The starting design was a 115-residue nanobody, modelled against a type II toxin-antitoxin system death-on-curing family toxin from an unclassified Methanoregula. It lay across a largely helical patch of the toxin, with all three CDRs in contact and part of its framework resting on neighbouring loops.

Target sequence: MKAGILSEKEITAREIIEIHADILRDFGGTSGIRDTGTLDYVIYQVNRSRKVIRKSSIILHGIATGHPFVDGNKRTAFVAADNLVRDQGYLISATDEEVVSFMIEVAEYKHTRESVETWLKEKTGL

Starting nanobody: QVQLQESGGGLVQAGGSLRLSCAVSGISPSFYRAYWYRQAPGKQRELVAIIYSDGSTKYADSAKGRFTISRDNTKNTVYLQMDNLKPEDTAVYYCNAYRLMSDYWGQGTQVTVSS

A model of the two together, with the target as the first chain:
Amino acid sequence: MKAGILSEKEITAREIIEIHADILRDFGGTSGIRDTGTLDYVIYQVNRSRKVIRKSSIILHGIATGHPFVDGNKRTAFVAADNLVRDQGYLISATDEEVVSFMIEVAEYKHTRESVETWLKEKTGL
Amino acid sequence: QVQLQESGGGLVQAGGSLRLSCAVSGISPSFYRAYWYRQAPGKQRELVAIIYSDGSTKYADSAKGRFTISRDNTKNTVYLQMDNLKPEDTAVYYCNAYRLMSDYWGQGTQVTVSS
């Protein structure tokens, strides 16, 4: 699979909030941002990195552990990270069960950002 | 349920054009982003183009300037216009629709470009 087909661009809080709104539409849950500062900090860190796998690990870990939203943090975290790798031509090769199990572990603070990055490398074949 | 059906592939001489279609059913056009991928024999699948639900697009370097992805939301159909085709464009082309961890793939359509 080829890397780097799209130019790097900044990720915005609006993009994440839109993903979150779509998650709630499809899966339900209570709407709302619990902590805008947490979301802003995750976005700041993401935009300081150039590598898509690093960006995806920061966003996945930061949203899943920081809980910027009232509900839907795990799904929003994963979809936001998945969108980033997909837009560079990578697919996360994991079953639904593997994704659910991993996201629960991340939300329970069983993974560092670095171990999330390792998981993403393994599942995309980087 | 969601179904994708590609069409429009075939044999064409170098320099020619083809238009691929991907008819989508079972999901509203406002809810998914669409991708065209291709895979040549013995090679890994590669991304060709993206069209988002709002109509914006992005292209792989190999496609820029020659290929155009578009969509017709009234027909729920995604297109890939391929111009100035080269033998290295020979591949099976796949349509992919994606929404929120849900992946839908077409069966693929063969494009063969002869010299």
């Amino acid at each position: 699979m080829k890397a780097g087909i799209l130019s790097e661009k900044e990720i915005t809080a609006r993009e994440i909030i839109e993903i979150h709104a779509d998650i709630l539409r499809d899966f339900g849950g209570t709407s709302g941002i619990r902590d805008t500062g947490t979301l802003d900090y995750v976005i700041y860190q993401v935009n300081r990195s150039r590598k898509v796998i690093r960006k995806s690990s920061i966003i996945l870990h930061g949203i899943a552990t920081g809980h910027p939203f009232v509900d839907g943090n795990k799904r929003t975290a994963f979809v936001a990270a998945d969108n980033l790798v997909r837009d560079q031509g990578y697919l996360i090769s994991a079953t639904d069960e593997e994704v659910v199990s991993f996201m629960i572990e991340v939300a329970e603070y069983k993974h560092t950002r670095e171990s999330v990055e390792t998981w993403l490398k393994e599942k995309t074949g980087l | 349920q969601v179904q994708l059906q590609e069409s429009g592939g075939g044999l064409v001489q170098a320099g020619g054009s083809l238009r691929l279609s991907c008819a989508v059913s079972g999901i509203s056009p406002s809810f998914y982003r669409a991708y065209w991928y291709r895979q040549a024999p013995g090679k890994q699948r590669e991304l060709v183009a993206i069209i988002y639900s709002d109509g914006s697009t992005k292209y792989a370097d190999s496609a820029k300037g020659r290929f155009t992805i578009s969509r017709d939301n009234t027909k729920n159909t995604v297109y890939l216009q391929m111009d100035n085709l080269k033998p290295e464009d020979t591949a099976v082309y796949y349509c992919n629709a994606y929404r929120l961890m849900s992946d839908y793939w077409g069966q693929g359509t063969q494009v063969t470009v002869s010299s």

Residues are numbered sequentially along each chain, not by an antibody scheme. All the structures and binding effects described here came from computation, and none was measured.

Much of the interface gathered around the target's Arg86 and Asp87. The binder's Tyr35 and Tyr98 lay against Arg86, and its Asp103 paired with the arginine's charge. Asp87 received a salt bridge from binder Arg33 and a hydrogen bond from binder Tyr52, with binder Ile50 alongside. In CDR3, Tyr98 also hydrogen-bonded to target Asp82, Arg99 paired with target Asp26, and Leu100 and Met101 covered a greasy stretch formed by the target's Ile23, Phe27, Phe78 and Val79.

With M101F in place, the target was predicted to be engaged worse than by the parent sequence, meaning the best design so far. The CDR3 methionine had rested on target Phe78 and Val79. The phenylalanine kept Phe78 and reached the target's Arg75 and Val99, but let go of Val79. A rigid ring may depend more on its surroundings than a flexible methionine does, and in this version of the loop it apparently fitted less well. Met101 stayed.

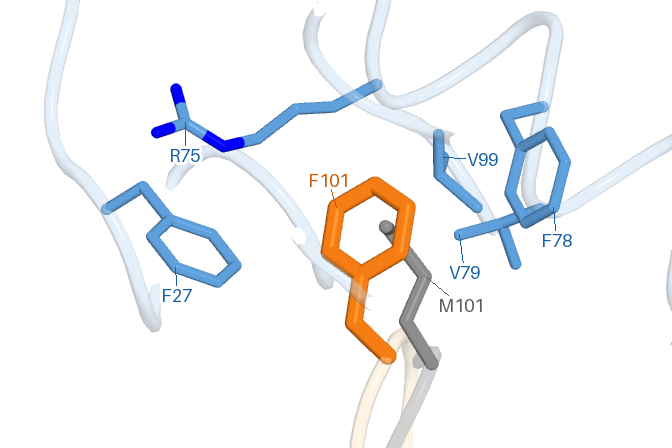
M101F, with the old side chain in gray, the new one in orange, and target Phe27, Arg75, Phe78, Val79 and Val99 in blue. In every panel, a dashed line is a polar contact in that particular model; the text counts only contacts that most of the models share.

The next substitution was Y35W, and its consequence was far worse predicted binding. Tyr35 of CDR1 had lain against target Arg86, whereas the tryptophan mutant could not be placed on the target with confidence. Both rings can in principle stack on an arginine, so the likelier trouble was the bulk of the indole. The substitution was discarded.

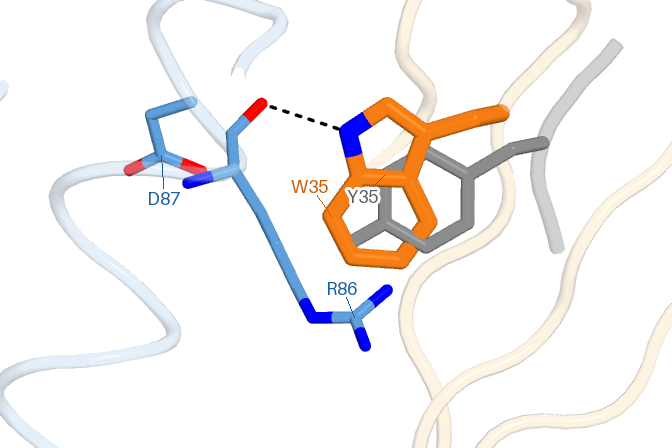
Y35W beside target Arg86 and Asp87.

The mutant carrying Y59F and D103N, assessed against the target, showed essentially no change in predicted affinity. Tyr59 of CDR2 had only grazed target Ile5 and Leu6, and phenylalanine made no lasting contact. In CDR3, Asn103 replaced the salt bridge to target Arg86 with a hydrogen bond. Elsewhere, binder Arg99 picked up target Asp22 and binder Leu47 lost target Ile5. A neutral polar partner for Arg86 therefore seemed adequate, although compensating effects could not be excluded. The parent sequence was retained.

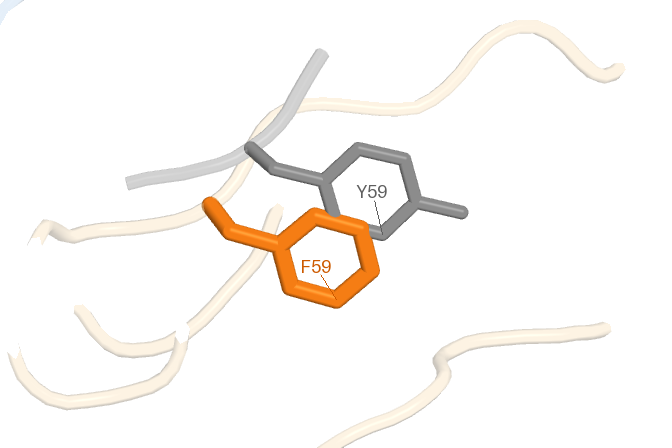
Y59F, with no target residue near enough to be drawn.

I50R, for its part, greatly weakened the computed affinity. Ile50 of CDR2 had sat against target Asp87, and an arginine there might seem to offer a salt bridge, yet no reliable binding arrangement emerged. The aspartate already had binder Arg33 as a partner, so another long cation may have brought crowding and repulsion. Isoleucine was kept.

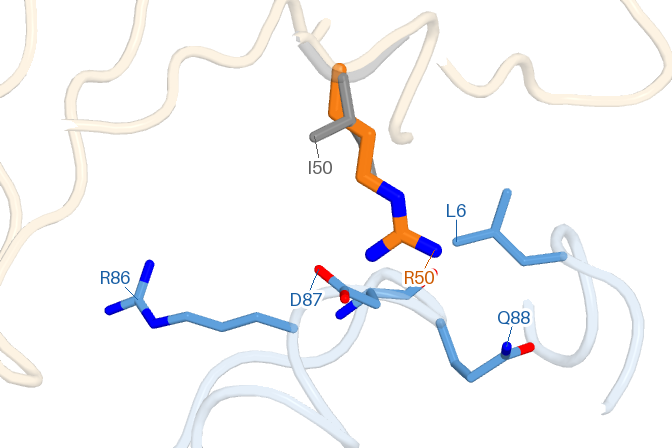
I50R laid onto the earlier design's pose, with target Leu6, Arg86, Asp87 and Gln88.

What R33N and I50A together did to predicted binding was weaken it severely. Both original binder residues had engaged target Asp87, and without them the model found no convincing placement. Asparagine lacks the reach and charge of arginine, and alanine offers little of isoleucine's surface, so the pair probably left the aspartate poorly supported. The damage could not be divided between the substitutions, and neither was adopted.

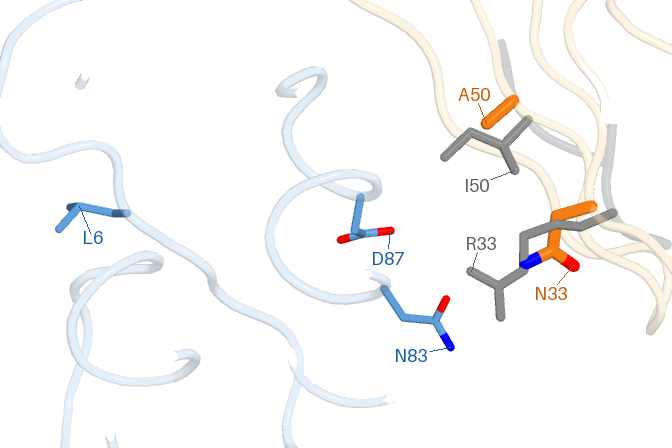
R33N and I50A with target Leu6, Asn83 and Asp87.

F31V brought no real change from the parent sequence in modelled binding. Phe31 of CDR1 had merely brushed target Arg25, and valine held no consistent contact. The ring evidently contributed little from the rim of the interface, and the parent sequence stood.

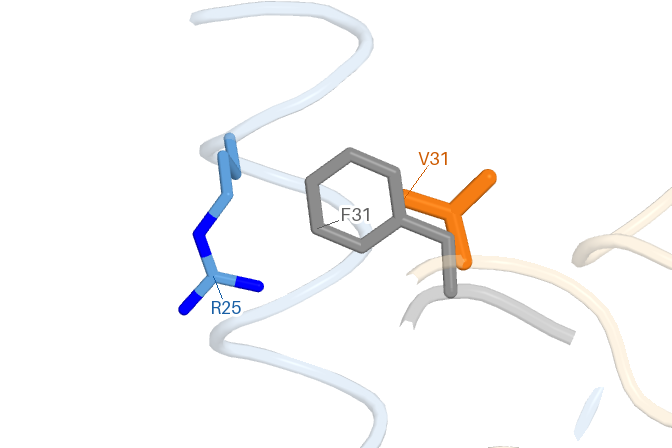
F31V near target Arg25.

With P29V and S53T in place, the target was predicted to be engaged better than by the parent sequence. The contacts did not explain this. Neither position 29 in CDR1 nor position 53 in CDR2 touched the target steadily before or after, and binder Leu100 even lost its contact with target Phe27. An indirect effect on loop shape was possible, since removing a proline frees the backbone and both new residues are beta-branched. Both substitutions entered the parent sequence.

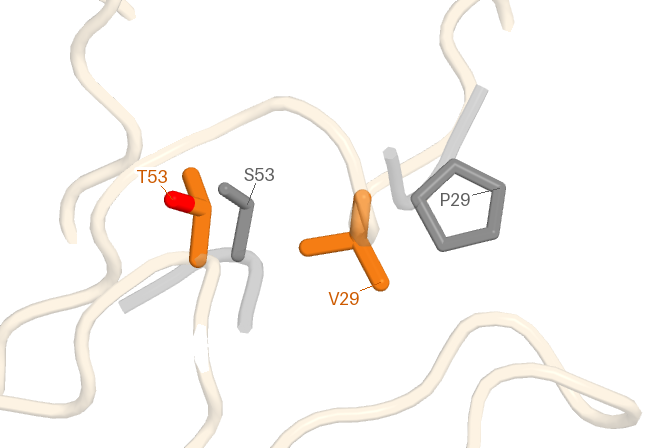
P29V and S53T, with no target residue close enough to appear.

Next came Y52F with L100F, and predicted binding worsened sharply. In CDR2, Phe52 still lay against target Asp87 but had no hydroxyl with which to hydrogen-bond to it. In CDR3, Phe100 touched target Asp22, Ile23 and Asp26, just as leucine had. New hydrogen bonds from binder Tyr35 to target Asp87 and from binder Asn96 to target Arg86 did not rescue the mutant. The missing hydroxyl was a plausible cause, but an awkward fit of the larger ring at position 100 could also have contributed. The pair was dropped.

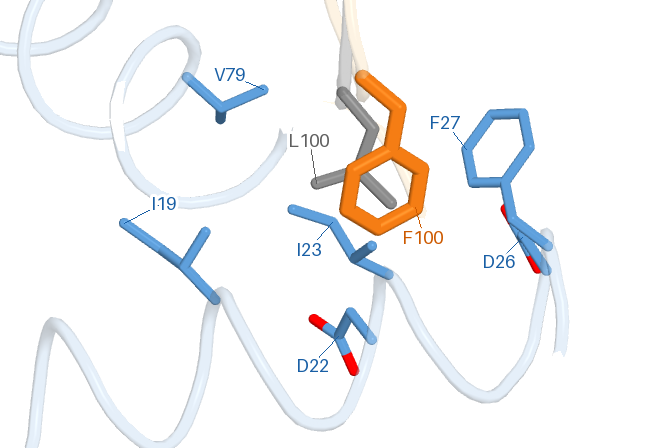
L100F among target Ile19, Asp22, Ile23, Asp26, Phe27 and Val79.

The mutant combining F31S, Y98K, M101F and S102A showed a gain in predicted affinity. Binder positions 31 and 102 stayed clear of the target, so the visible changes lay at 98 and 101 in CDR3. Where tyrosine had hydrogen-bonded to target Asp82, Lys98 formed a salt bridge, added a hydrogen bond to target Asn83 and still lay along Arg86. Phe101 gave up the methionine's contact with target Val99 and settled among the target's Phe27, Arg75, Phe78 and Val79. Further hydrogen bonds linked binder Arg33 to target Asn83, binder Tyr35 to target Asp87, and binder Tyr37 to the backbone of target Arg86.

M101F alone had been unfavorable in the starting design, where the ring missed target Phe27 and Val79. Its different seating here suggested that its value depended on the rest of the sequence. No single substitution could be credited, and all four were carried forward.

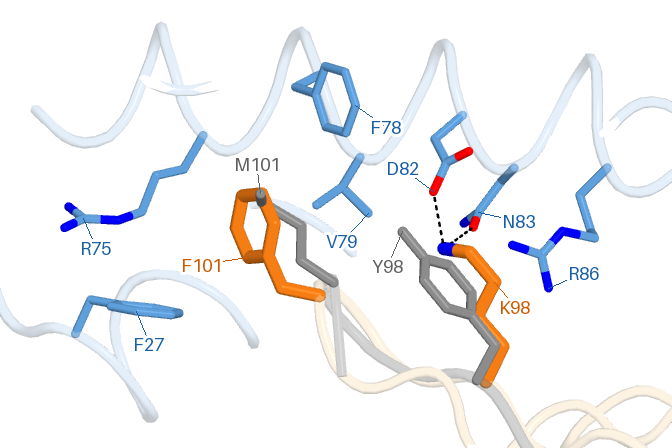
Y98K and M101F with target Phe27, Arg75, Phe78, Val79, Asp82, Asn83 and Arg86.

The reversions K98Y and F101M, taken together, lowered the expected affinity for the target. Binder Tyr98 returned to a hydrogen bond with target Asp82 and no longer reached Asn83, while binder Met101 touched only target Phe78 and Val99. The hydrogen bonds from the binder's Tyr35, Tyr37 and Asn96 also disappeared. This implied that the lysine and phenylalanine, as a pair, had contributed to the preceding gain, and both remained in the parent sequence.

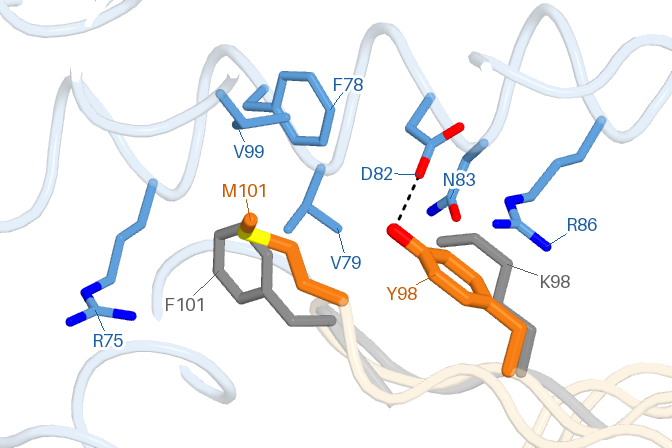
K98Y and F101M with target Arg75, Phe78, Val79, Asp82, Asn83, Arg86 and Val99.

What K98N did to predicted binding was leave it about as it was. Binder Asn98 still lay against target Arg86, but the salt bridge to Asp82 and the hydrogen bond to Asn83 were gone, as were the hydrogen bonds from binder Tyr35 and Tyr37. These polar links seemed to be worth less than they looked, perhaps because forming them meant giving up contacts with water. The result also hinted that Phe101 mattered in the double reversion, although Tyr98 might have carried its own cost. Lys98 was retained.

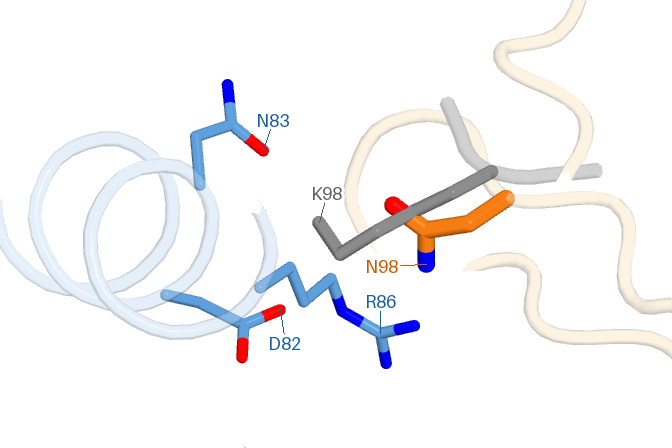
K98N beside target Asp82, Asn83 and Arg86.

N96Y was a regression from the parent sequence in computed binding. Asn96, at the base of CDR3, had hydrogen-bonded to target Arg86, and tyrosine kept such a bond while also pressing against the arginine. Farther away, binder Lys58 gained target Glu8, but framework Trp105 came off target Leu91. The larger side chain may have won its local contact at the expense of the surrounding fit, and it was not kept.

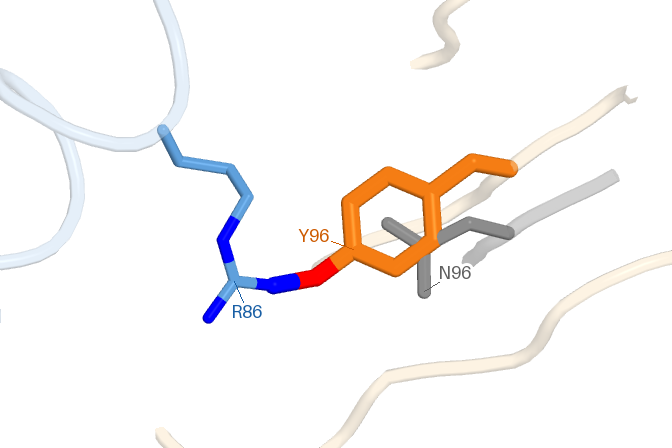
N96Y next to target Arg86.

With Y35H in place, the nanobody was predicted to engage the target better than the parent sequence did. His35 stayed against target Arg86 but lost the tyrosine's contact with Asp87, including the hydrogen bond. Binder Arg33 left target Asn83 and came to lie on Arg86, and binder Tyr37 lost its bond to that arginine's backbone. A gain despite these losses was not obvious from the contacts. Together with the tryptophan result, it suggested a tight space that suited a smaller ring. His35 joined the parent sequence.

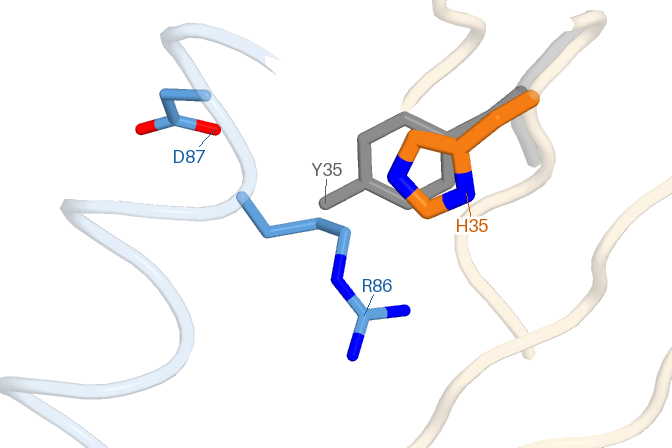
Y35H with target Arg86 and Asp87.

In the case of F101V, predicted binding became far worse. The binder's valine kept target Phe78 but lost Phe27, Arg75 and Val79, instead touching the target's Val99 and Asp96 and making a backbone hydrogen bond to the latter. The nanobody shifted, so that its Ile50 and Tyr52 came away from target Asp87 and its Tyr37 from target Gly89. A short, branched side chain probably could not span the hydrophobic patch from the original position. Phe101 stayed.

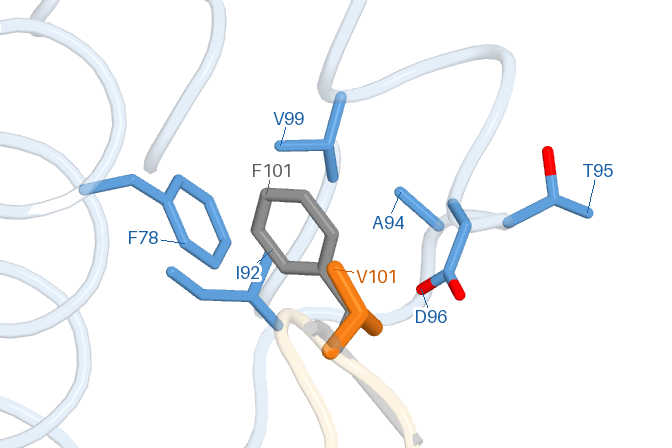
F101V, with the old binder laid onto the new pose, near target Phe78, Ile92, Ala94, Thr95, Asp96 and Val99.

The F101G mutant showed a large loss in predicted affinity. Of the ring's contacts with target Phe27, Arg75, Phe78 and Val79, only a faint touch on Val79 survived. Glycine presumably left the patch uncovered and may also have loosened CDR3, which again argued for a substantial hydrophobic side chain here. The parent sequence was unchanged.

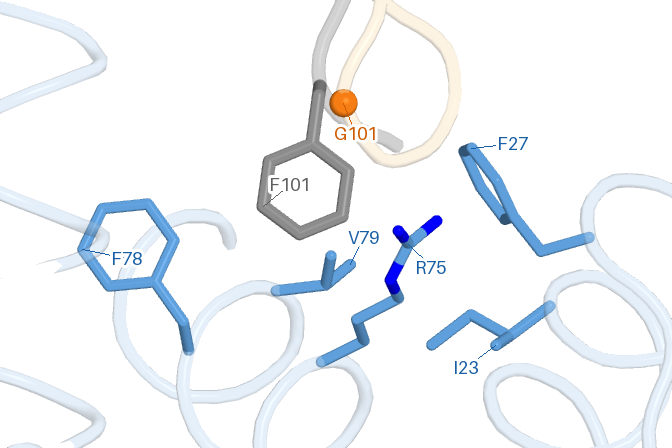
F101G with target Ile23, Phe27, Arg75, Phe78 and Val79.

The combination of Y52F, K58S, K98R and D103Y greatly weakened the modelled affinity, and the nanobody sat differently on the target. Binder Phe52 lay on target Arg25 instead of Asp87, and binder Ser58 lost the lysine's contacts with target Leu6 and Lys9. In CDR3, Arg98 scarcely reached target Asn83, while Tyr103 traded the salt bridge with target Arg86 for a hydrogen bond and close packing. Any relief of repulsion between binder Lys58 and target Lys9 was evidently outweighed. Y52F had now appeared in two badly affected mutants, which cast suspicion on it without isolating it. None of these substitutions was kept.

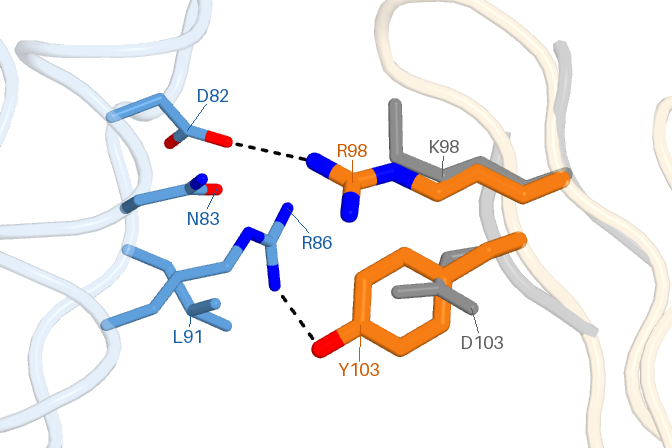
K98R and D103Y, with the old binder laid onto the new pose, near target Asp82, Asn83, Arg86 and Leu91.

The best design overall was the one produced by Y35H, carrying P29V, F31S, Y35H, S53T, Y98K, M101F and S102A. It was predicted to bind far better than the starting nanobody, and its interface was modelled with confidence.

Final nanobody: QVQLQESGGGLVQAGGSLRLSCAVSGISVSSYRAHWYRQAPGKQRELVAIIYTDGSTKYADSAKGRFTISRDNTKNTVYLQMDNLKPEDTAVYYCNAKRLFADYWGQGTQVTVSS

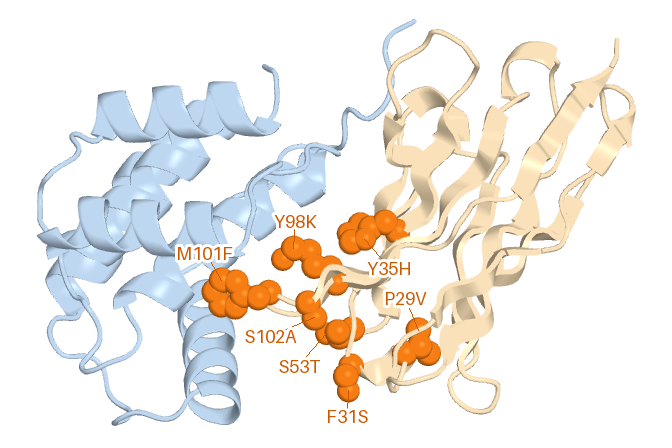
The whole final complex, with the target in pale blue, the binder in pale orange and the side chains that differ from the start as orange spheres.

Taken together, the predictions favored a binder that held both the target's Arg86 and Asp87 and its nearby hydrophobic patch. Around Asp87, they favored the binder's arginine at 33, isoleucine at 50 and hydrogen-bonding tyrosine at 52. Around Arg86, they favored a compact histidine at binder position 35 and a small polar residue at 96. Binder Lys98 and Asp103 supplied complementary charges, though asparagine appeared tolerable at either site. The hydrophobic patch was best covered by Leu100 and a large side chain at 101, with phenylalanine favored only in the company of the other retained substitutions. Val29 and Thr53 helped as a pair without steadily touching the target.

The predictions disfavored extra bulk at binder positions 35 and 96, arginine at 50, and valine or glycine at 101. Every mutant that replaced Arg33, Ile50 or Tyr52 was predicted to bind far worse, mostly alongside other substitutions, so they also favored leaving these partners of target Asp87 intact.